Student: The target is a SHOCT domain-containing protein from Microbacteriaceae. Its site mixes greasy side chains with threonines, exposed loop backbone and charged residues. How does a helical minibinder cover the greasy parts without stranding the polar ones?

The target sequence: MRQDAEVALKRFNVVTFGKKKHLERVEAEISPDERIIFITPSNTTFTDHTTRKRETLPGVFVLTSERIIVDSKVLLDQKTFTMPLTEIRSVSVRGNGLTGGYVQLQTQVNTIETLVTYKKDVIRDISEAFTEAIEEAKHVAQRVSAPQDSAPIDLAEQIEKLWNLLQAGVLTQEEFNLKKAELLGRL

The starting binder: DDAPKDPEALNAEFVRIRQIVSLRERLRRLLRLRRRISREIRRLSRDGSEEAKDEVHYLRFLRHEVIHEIRFVIREMRRERRSRRR

Folding the sequences together gives this model.
């Protein structure tokens, strides 16, 4: 079992009786660069906002640094659902002593709900972990889409950006020439 | 492990019950399932073995899901009654 998955199981006091091989199959499909933040065997329910139809997938629920994964295997049928964290509109974690702790994720088209614990003392920690993971994924996505030259991969692209700034009047001709010379020669 | 176990059979029963369209029939089956799970938890709790303890944890997790669905069904039945009065 991956180290990050074992840390998550211990951190949130997750019981995996009889499901270790299924967890290992799921984690094998996750890149080493993608972190496992929460993993549990559980039934996950998907409710379509338009039709109100509910579908329940028994199996494994995973929160990673990038996405939600639900992997279901019943006899010969295997279904895998994945959803980038950036598509989650809201998250709530609710619970009491009778129903346990549920994570509810709202997307544009459906609600995703799964029991994540029956132990009251970890509900807040799980809620914080989900919230932080979703916020971080959105922050990273926002930073990547920002109009910034954060890594000079292609010299021609950098010179083109300088040219565009000159044409927009943001740079003078002298500033453009100086910066272009710096790029070409590392003056 | 793909081998069937009593706890996994109870989980499969729960998933099937959730597909029942009739709210009254679904509730009846959920209440019956909750009682079966509770009896099994009591039996396994007296066993005391490590395997029995792990099965109790699995069944307690499932029982929480069953209770959550019972509450959902009761709310839907109340909503249907209010709609019929109008």
């Amino acid at each position: 079992m991956r180290q990050d998955a074992e840390v998550a199981l211990k951190r949130f006091n997750v019981v995996t009786f009889g499901k270790k091989k299924h967890l290992e199959r799921v984690e094998a499909e996750i890149s080493p660069d993608e972190r496992i933040i929460f993993i549990t065997p559980s039934n996950t329910t998907f409710t379509d906002h338009t039709t109100r139809k509910r579908e329940t997938l028994p199996g494994v629920f995973v929160l990673t640094s990038e996405r939600i994964i639900v992997d279901s295997k019943v006899l010969l049928d295997q279904k895998t659902f994945t959803m980038p964290l950036t598509e989650i509109r809201s998250v709530s974690v609710r619970g009491n002593g009778l129903t346990g702790g549920y994570v509810q994720l709202q997307t544009q088209v459906n609600t995703i709900e799964t029991l994540v614990t029956y132990k009251k003392d970890v509900i807040r920690d799980i809620s914080e972990a989900f919230t932080e993971a979703i916020e971080e994924a959105k922050h990273v996505a926002q930073r990547v889409s920002a109009p910034q030259d954060s890594a000079p991969i292609d010299l021609a692209e950098q010179i083109e950006k300088l040219w565009n700034l000159l044409q927009a009047g943001v740079l003078t001709q002298e500033e453009f020439n100086l910066k272009k010379a710096e790029l070409l020669g590392r003056l | 492990d793909d081998a069937p176990k009593d706890p996994e059979a109870l989980n499969a029963e729960f998933v099937r019950i959730r597909q029942i369209v009739s709210l009254r029939e679904r509730l009846r089956r959920l209440l019956r399932l909750r009682r079966r799970i509770s009896r099994e938890i009591r039996r396994l709790s007296r066993d005391g073995s490590e395997e029995a303890k792990d099965e109790v944890h699995y069944l307690r997790f499932l029982r929480h899901e069953v209770i959550h669905e019972i509450r959902f069904v009761i709310r839907e039945m109340r909503r249907e009654r209010r709609s019929r009065r109008r």

Tutor: It starts by laying helices 1 and 3 across the target's strands and loops. Every structure and binding outcome we discuss comes from computation, not measurement. Each design is compared with the template, the best binder so far.

Student: What happens with H64→S, E65→S and H68→V in helix 3?

Tutor: They are predicted to be severely damaging. In the template, H64 hydrogen-bonds to the backbone of target L98 and G100, E65 to target N43, and H68 to target E113. The variant has no reliable placement on the target. Shorter side chains probably cannot reach these partners, though no single substitution can be blamed.

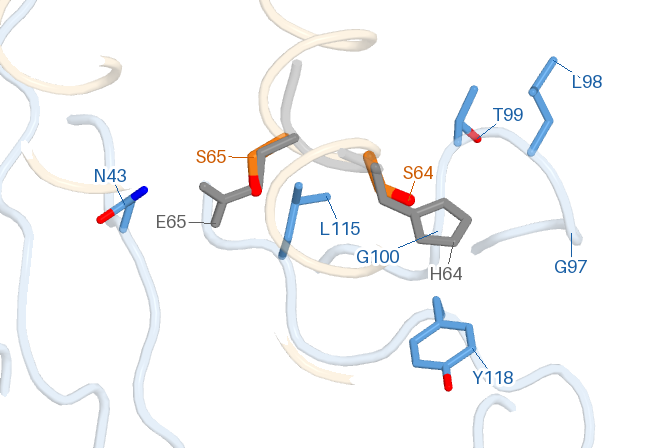
H64→S and E65→S are shown near target N43, L98 and G100, with old side chains gray, new ones orange and target residues blue. These views use one predicted model apiece and draw its polar contacts as dashes; the text goes by what most predictions agree on, which may be fewer bonds.

Student: And D6→E with N11→W?

Tutor: This design is predicted to bind far more weakly. Binder D6 sits in a loop with no lasting target contact, while N11, in helix 1, hydrogen-bonds to target N43. No dependable complex emerges. Replacing a small amide with a bulky indole is the likelier cause.

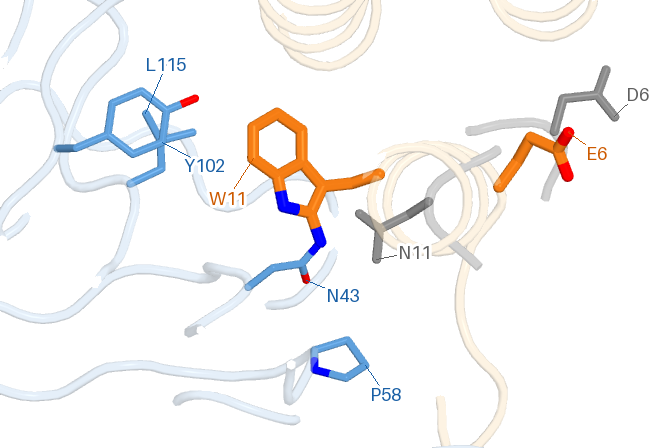
N11→W and D6→E are shown with target N43 and P58.

Student: What about I67→T and R79→A, both in helix 3?

Tutor: They are predicted to be tolerated, with about the same binding, so the template stays. Threonine rests against target L98 as isoleucine does, perhaps because it keeps a branched shape and a methyl group. Neither residue at binder position 79 holds a steady contact.

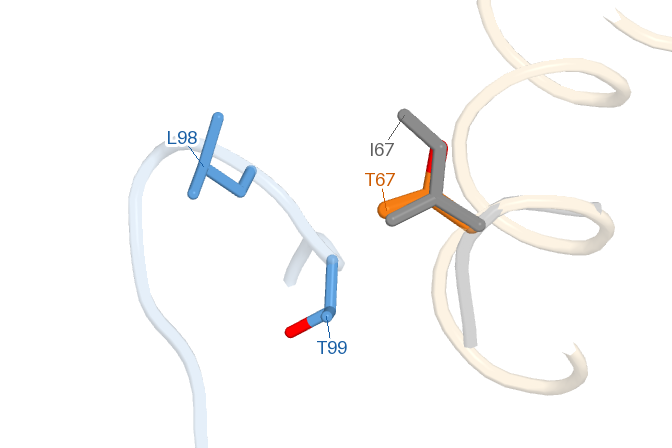
I67→T is shown beside target L98 and T99.

Student: How do D1→N, D54→Y and F72→E fare?

Tutor: They are predicted to impair binding greatly. Binder D1 has no stable contact, but in helix 3, D54 lies against target F17 and F72 against target R54. The variant's position is too uncertain to read new contacts. Glutamate might seem a natural partner for arginine, but it gives up a broad ring, and tyrosine may crowd F17. Either could be responsible.

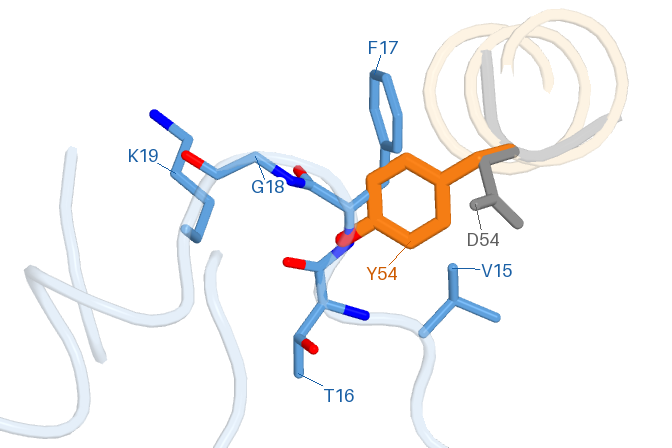
D54→Y is laid onto the template's pose near target V15 and F17.

Student: Suppose we take F61→S, I67→L and R79→Q.

Tutor: Much weaker binding is predicted, with no trustworthy pose. Binder F61, in helix 3, nestles among target S42, L115, V116 and Y118, and serine would leave that mostly nonpolar patch uncovered. I suspect this more than the conservative change beside target L98 or the one at position 79.

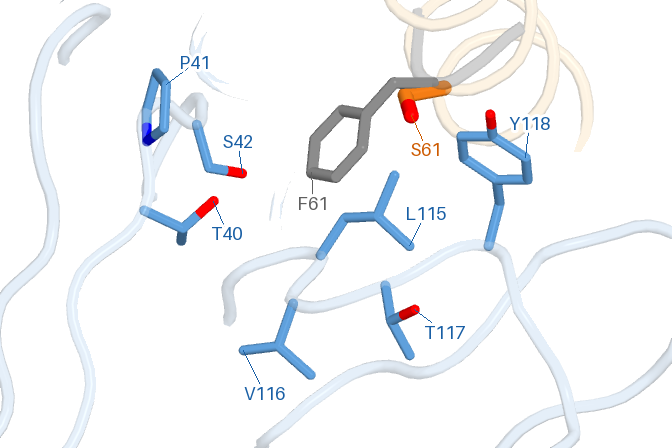
F61→S is laid onto the template's pose among target S42, L115, V116 and Y118.

Student: What do E51→D and F72→R do?

Tutor: They are predicted to be damaging. Binder E51, in helix 3, only grazes target F17, and aspartate loses that touch. R72 gains a salt bridge to target E113, but puts a positive charge beside target R54, where the phenyl ring lies in the template. Repulsion and lost packing plausibly outweigh the bridge.

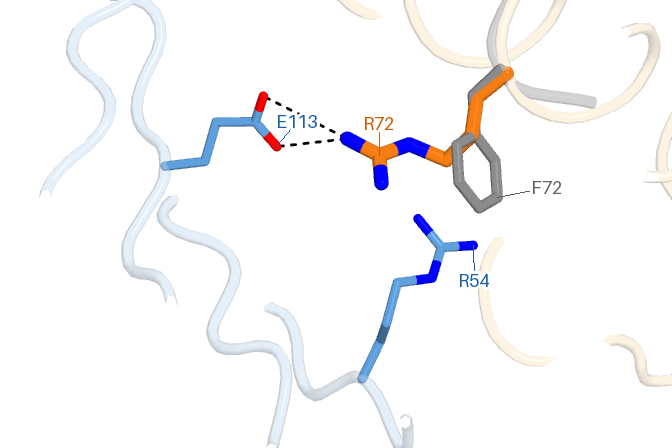
F72→R is shown with target R54 and E113.

Student: And H64→A, E65→Q and I67→T?

Tutor: The combination is predicted to impair binding. Binder A64 touches only target T99, giving up histidine's backbone hydrogen bonds and its packing on target Y118. Q65 still bonds to the side chain of target N43, though not its backbone, and T67 just brushes target L98 and T99. Since T67 is tolerated in another design, the lost bulk at 64 is a reasonable suspect.

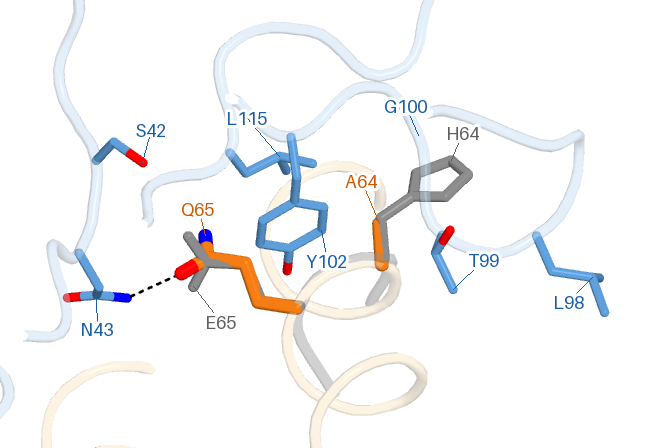
H64→A and E65→Q are shown near target N43, T99 and G100.

Student: What of D1→N, D54→I and H64→L?

Tutor: These are predicted to be tolerated, without displacing the template. Binder N1 makes no steady contact, and I54 touches target V15 as well as F17. L64 cannot make histidine's hydrogen bonds, yet still packs against target T99 and Y118, while binder H68 gains a bond to the T99 backbone. Filling the space at 64 may matter more than bonding there, although the added contacts could mask a cost.

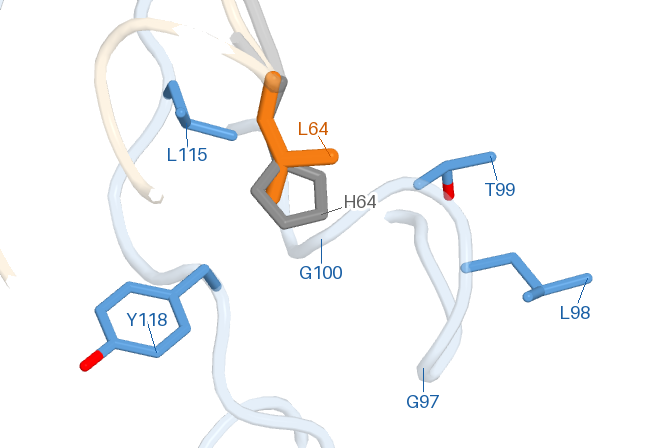
H64→L is shown beside target T99, G100 and Y118.

Student: How about K5→V, I67→Q and E69→M?

Tutor: They are predicted to be highly damaging, and the binder finds no convincing placement. Its loop residue K5 has no regular partner, and I67 lies on target L98. E69, in helix 3, forms a salt bridge with target R54 that neutral methionine cannot make. That loss is a plausible cause, but it is not isolated.

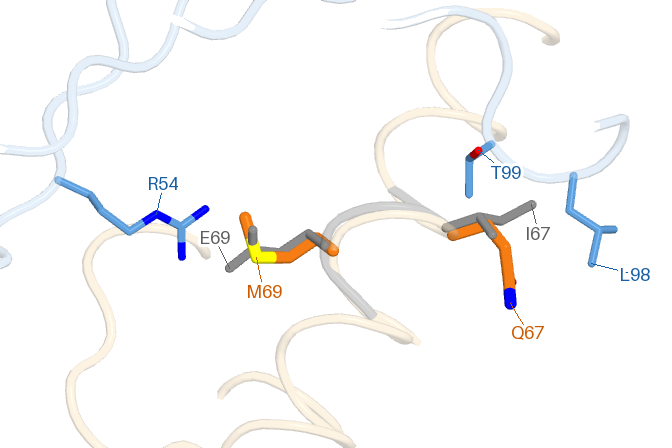
E69→M and I67→Q are laid onto the template's pose near target R54 and L98.

Student: What does D54→T with F61→S give?

Tutor: The pair is predicted to bind much more weakly, with no reliable complex. Binder position 54 accepts isoleucine beside target F17, so suspicion falls again on removing the F61 ring from target L115 and Y118.

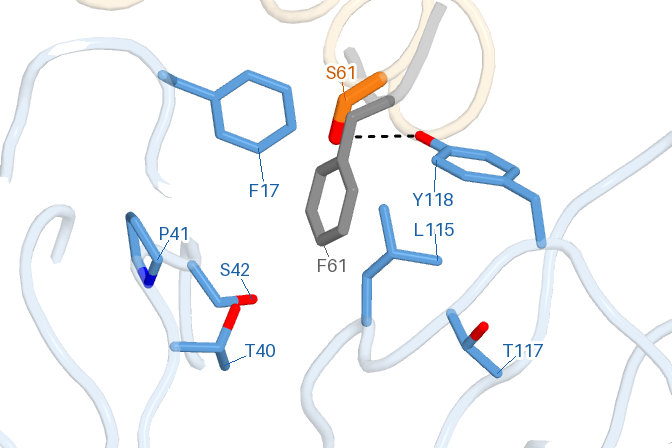
F61→S is shown with target F17, S42, L115 and Y118.

Student: And F61→S with L62→Q and R79→S?

Tutor: A large loss of binding is predicted, and the pose is again uncertain. Binder L62, in helix 3, hardly reaches target N43, and R79 has no firm contact. F61→S never appears alone, but the same outcome with different companions strongly suggests that the ring anchors the interface.

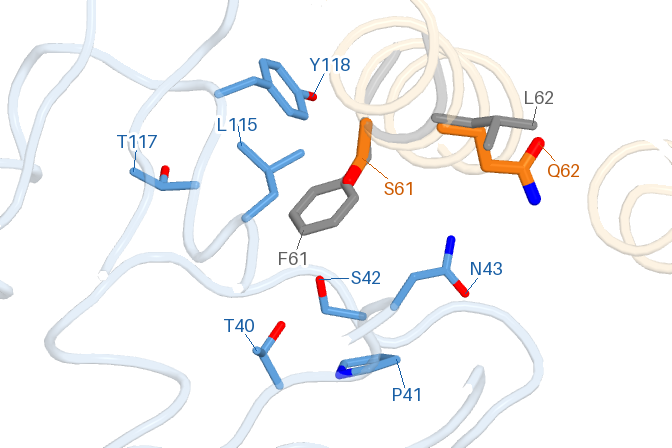
F61→S and L62→Q are laid onto the template's pose near target S42, N43 and L115.

Student: What happens with R18→L and E55→Q?

Tutor: They are predicted to be advantageous, and this design becomes the template. Binder R18, in helix 1, hydrogen-bonds to target T45 and T56 but sits near the like charge of target R54. Leucine simply packs on T56. In helix 3, Q55 keeps glutamate's contact with target F17. Relieving repulsion may be worth more than the lost bonds, though Q55 could contribute.

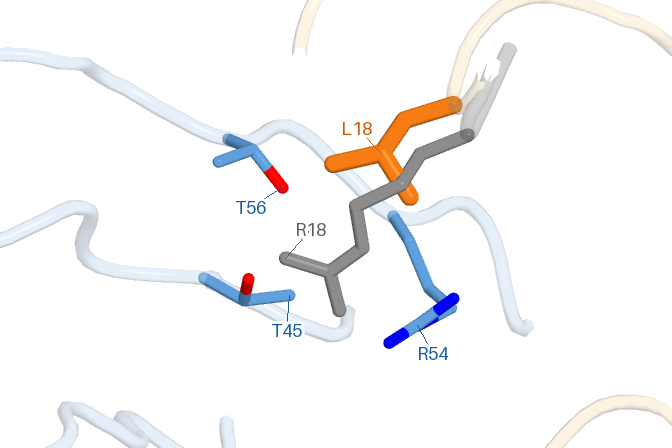
R18→L is shown with target T45, R54 and T56.

Student: What about D54→E, E65→Q and I67→N?

Tutor: This design is predicted to bind more tightly, and all three carry forward. Binder Q65 preserves glutamate's hydrogen bonds to the side chain and backbone of target N43, so charge seems unnecessary there. E54 only skims target F17, and N67 lets go of target L98. Binder H64 gains a backbone-mediated bond with target Y102 and loses its bond to G100, while binder H68 picks up the bond to target E113, which this template lacks. These shifts do not clearly explain the gain.

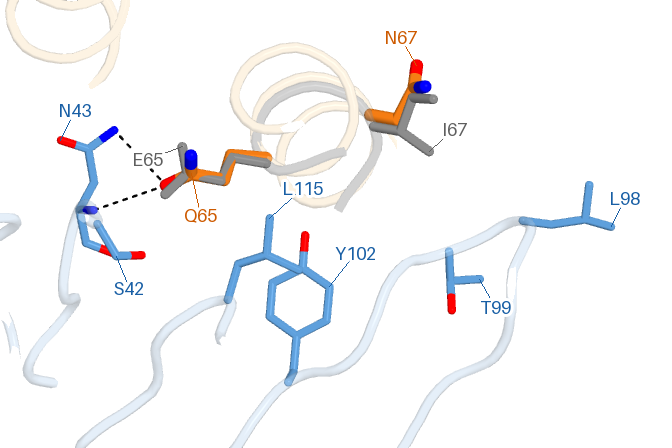
E65→Q and I67→N are shown near target N43, L98 and L115.

Student: And L18→F, R71→Q and F72→W?

Tutor: They are predicted to improve binding, giving a new template. Binder F18 spreads over target T45, R54, E55 and T56, whereas leucine reaches only T56. W72 keeps a ring against target R54, and Q71, in helix 3, loosens arginine's contact with target T99. Elsewhere, binder N67 bonds to the target's L98 backbone, R26 no longer sits close to target R54, and R60 leaves target Y118. Broader aromatic cover around R54 may help, but the credit cannot be divided.

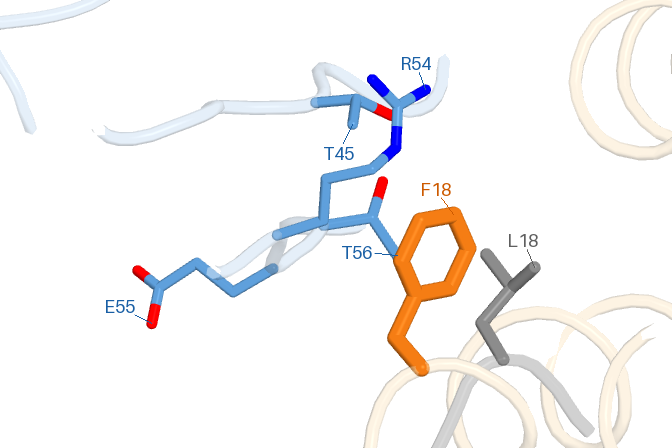
L18→F is shown against target T45, R54, E55 and T56.

Student: How do F18→T, R60→I and Q71→L fare?

Tutor: They are predicted to be neutral, so the template is kept. Binder T18 covers only target T56, but hydrogen-bonds to it. In helix 3, I60 gains packing on target Y118 and L71 settles against target L98, while binder R26 again approaches target R54. The new contacts may offset the lost ring.

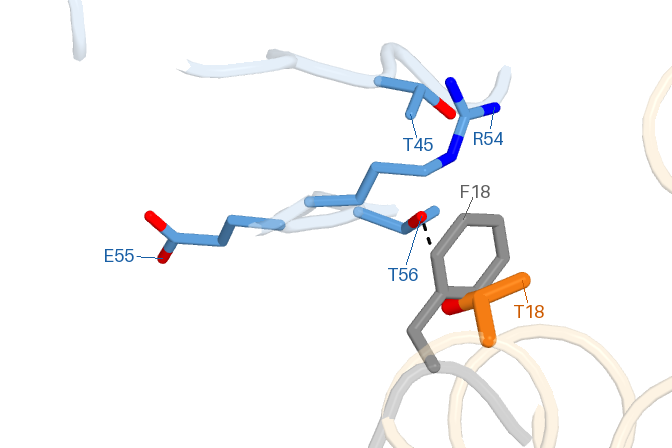
F18→T is shown with target T45, R54, E55 and T56.

Student: Which design is best overall?

Tutor: The one carrying R18→F, D54→E, E55→Q, E65→Q, I67→N, R71→Q and F72→W. It is predicted to bind far more tightly than the start, with a confidently modelled interface.

Its sequence: DDAPKDPEALNAEFVRIFQIVSLRERLRRLLRLRRRISREIRRLSRDGSEEAKEQVHYLRFLRHQVNHEIQWVIREMRRERRSRRR

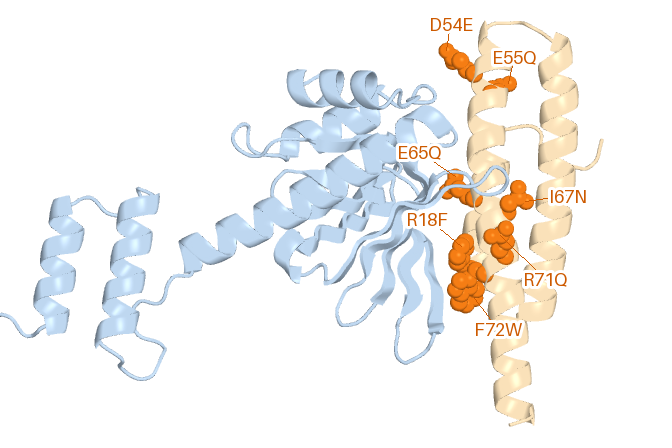
The final complex shows the target in pale blue, the binder in pale orange and side chains differing from the start as orange spheres.

Student: So what does this target want from a binder?

Tutor: With substitutions always made in groups, the lessons are inferences. The predictions favor a phenyl ring at binder position 61 against target L115 and Y118, and a space-filling histidine or leucine at 64 beside target T99. They favor keeping binder H68 by target T99 and Y102, and hydrogen-bonding side chains, N11 and Q65 or E65, at target N43. Around target R54, they favor acidic E69, an aromatic at 72 and an uncharged residue at 18, phenylalanine in the best design. Binder positions 54, 67 and 71 look more forgiving. Avoid small side chains at 61 and 64, tryptophan at 11, a charge in place of the ring at 72, and arginines facing target R54.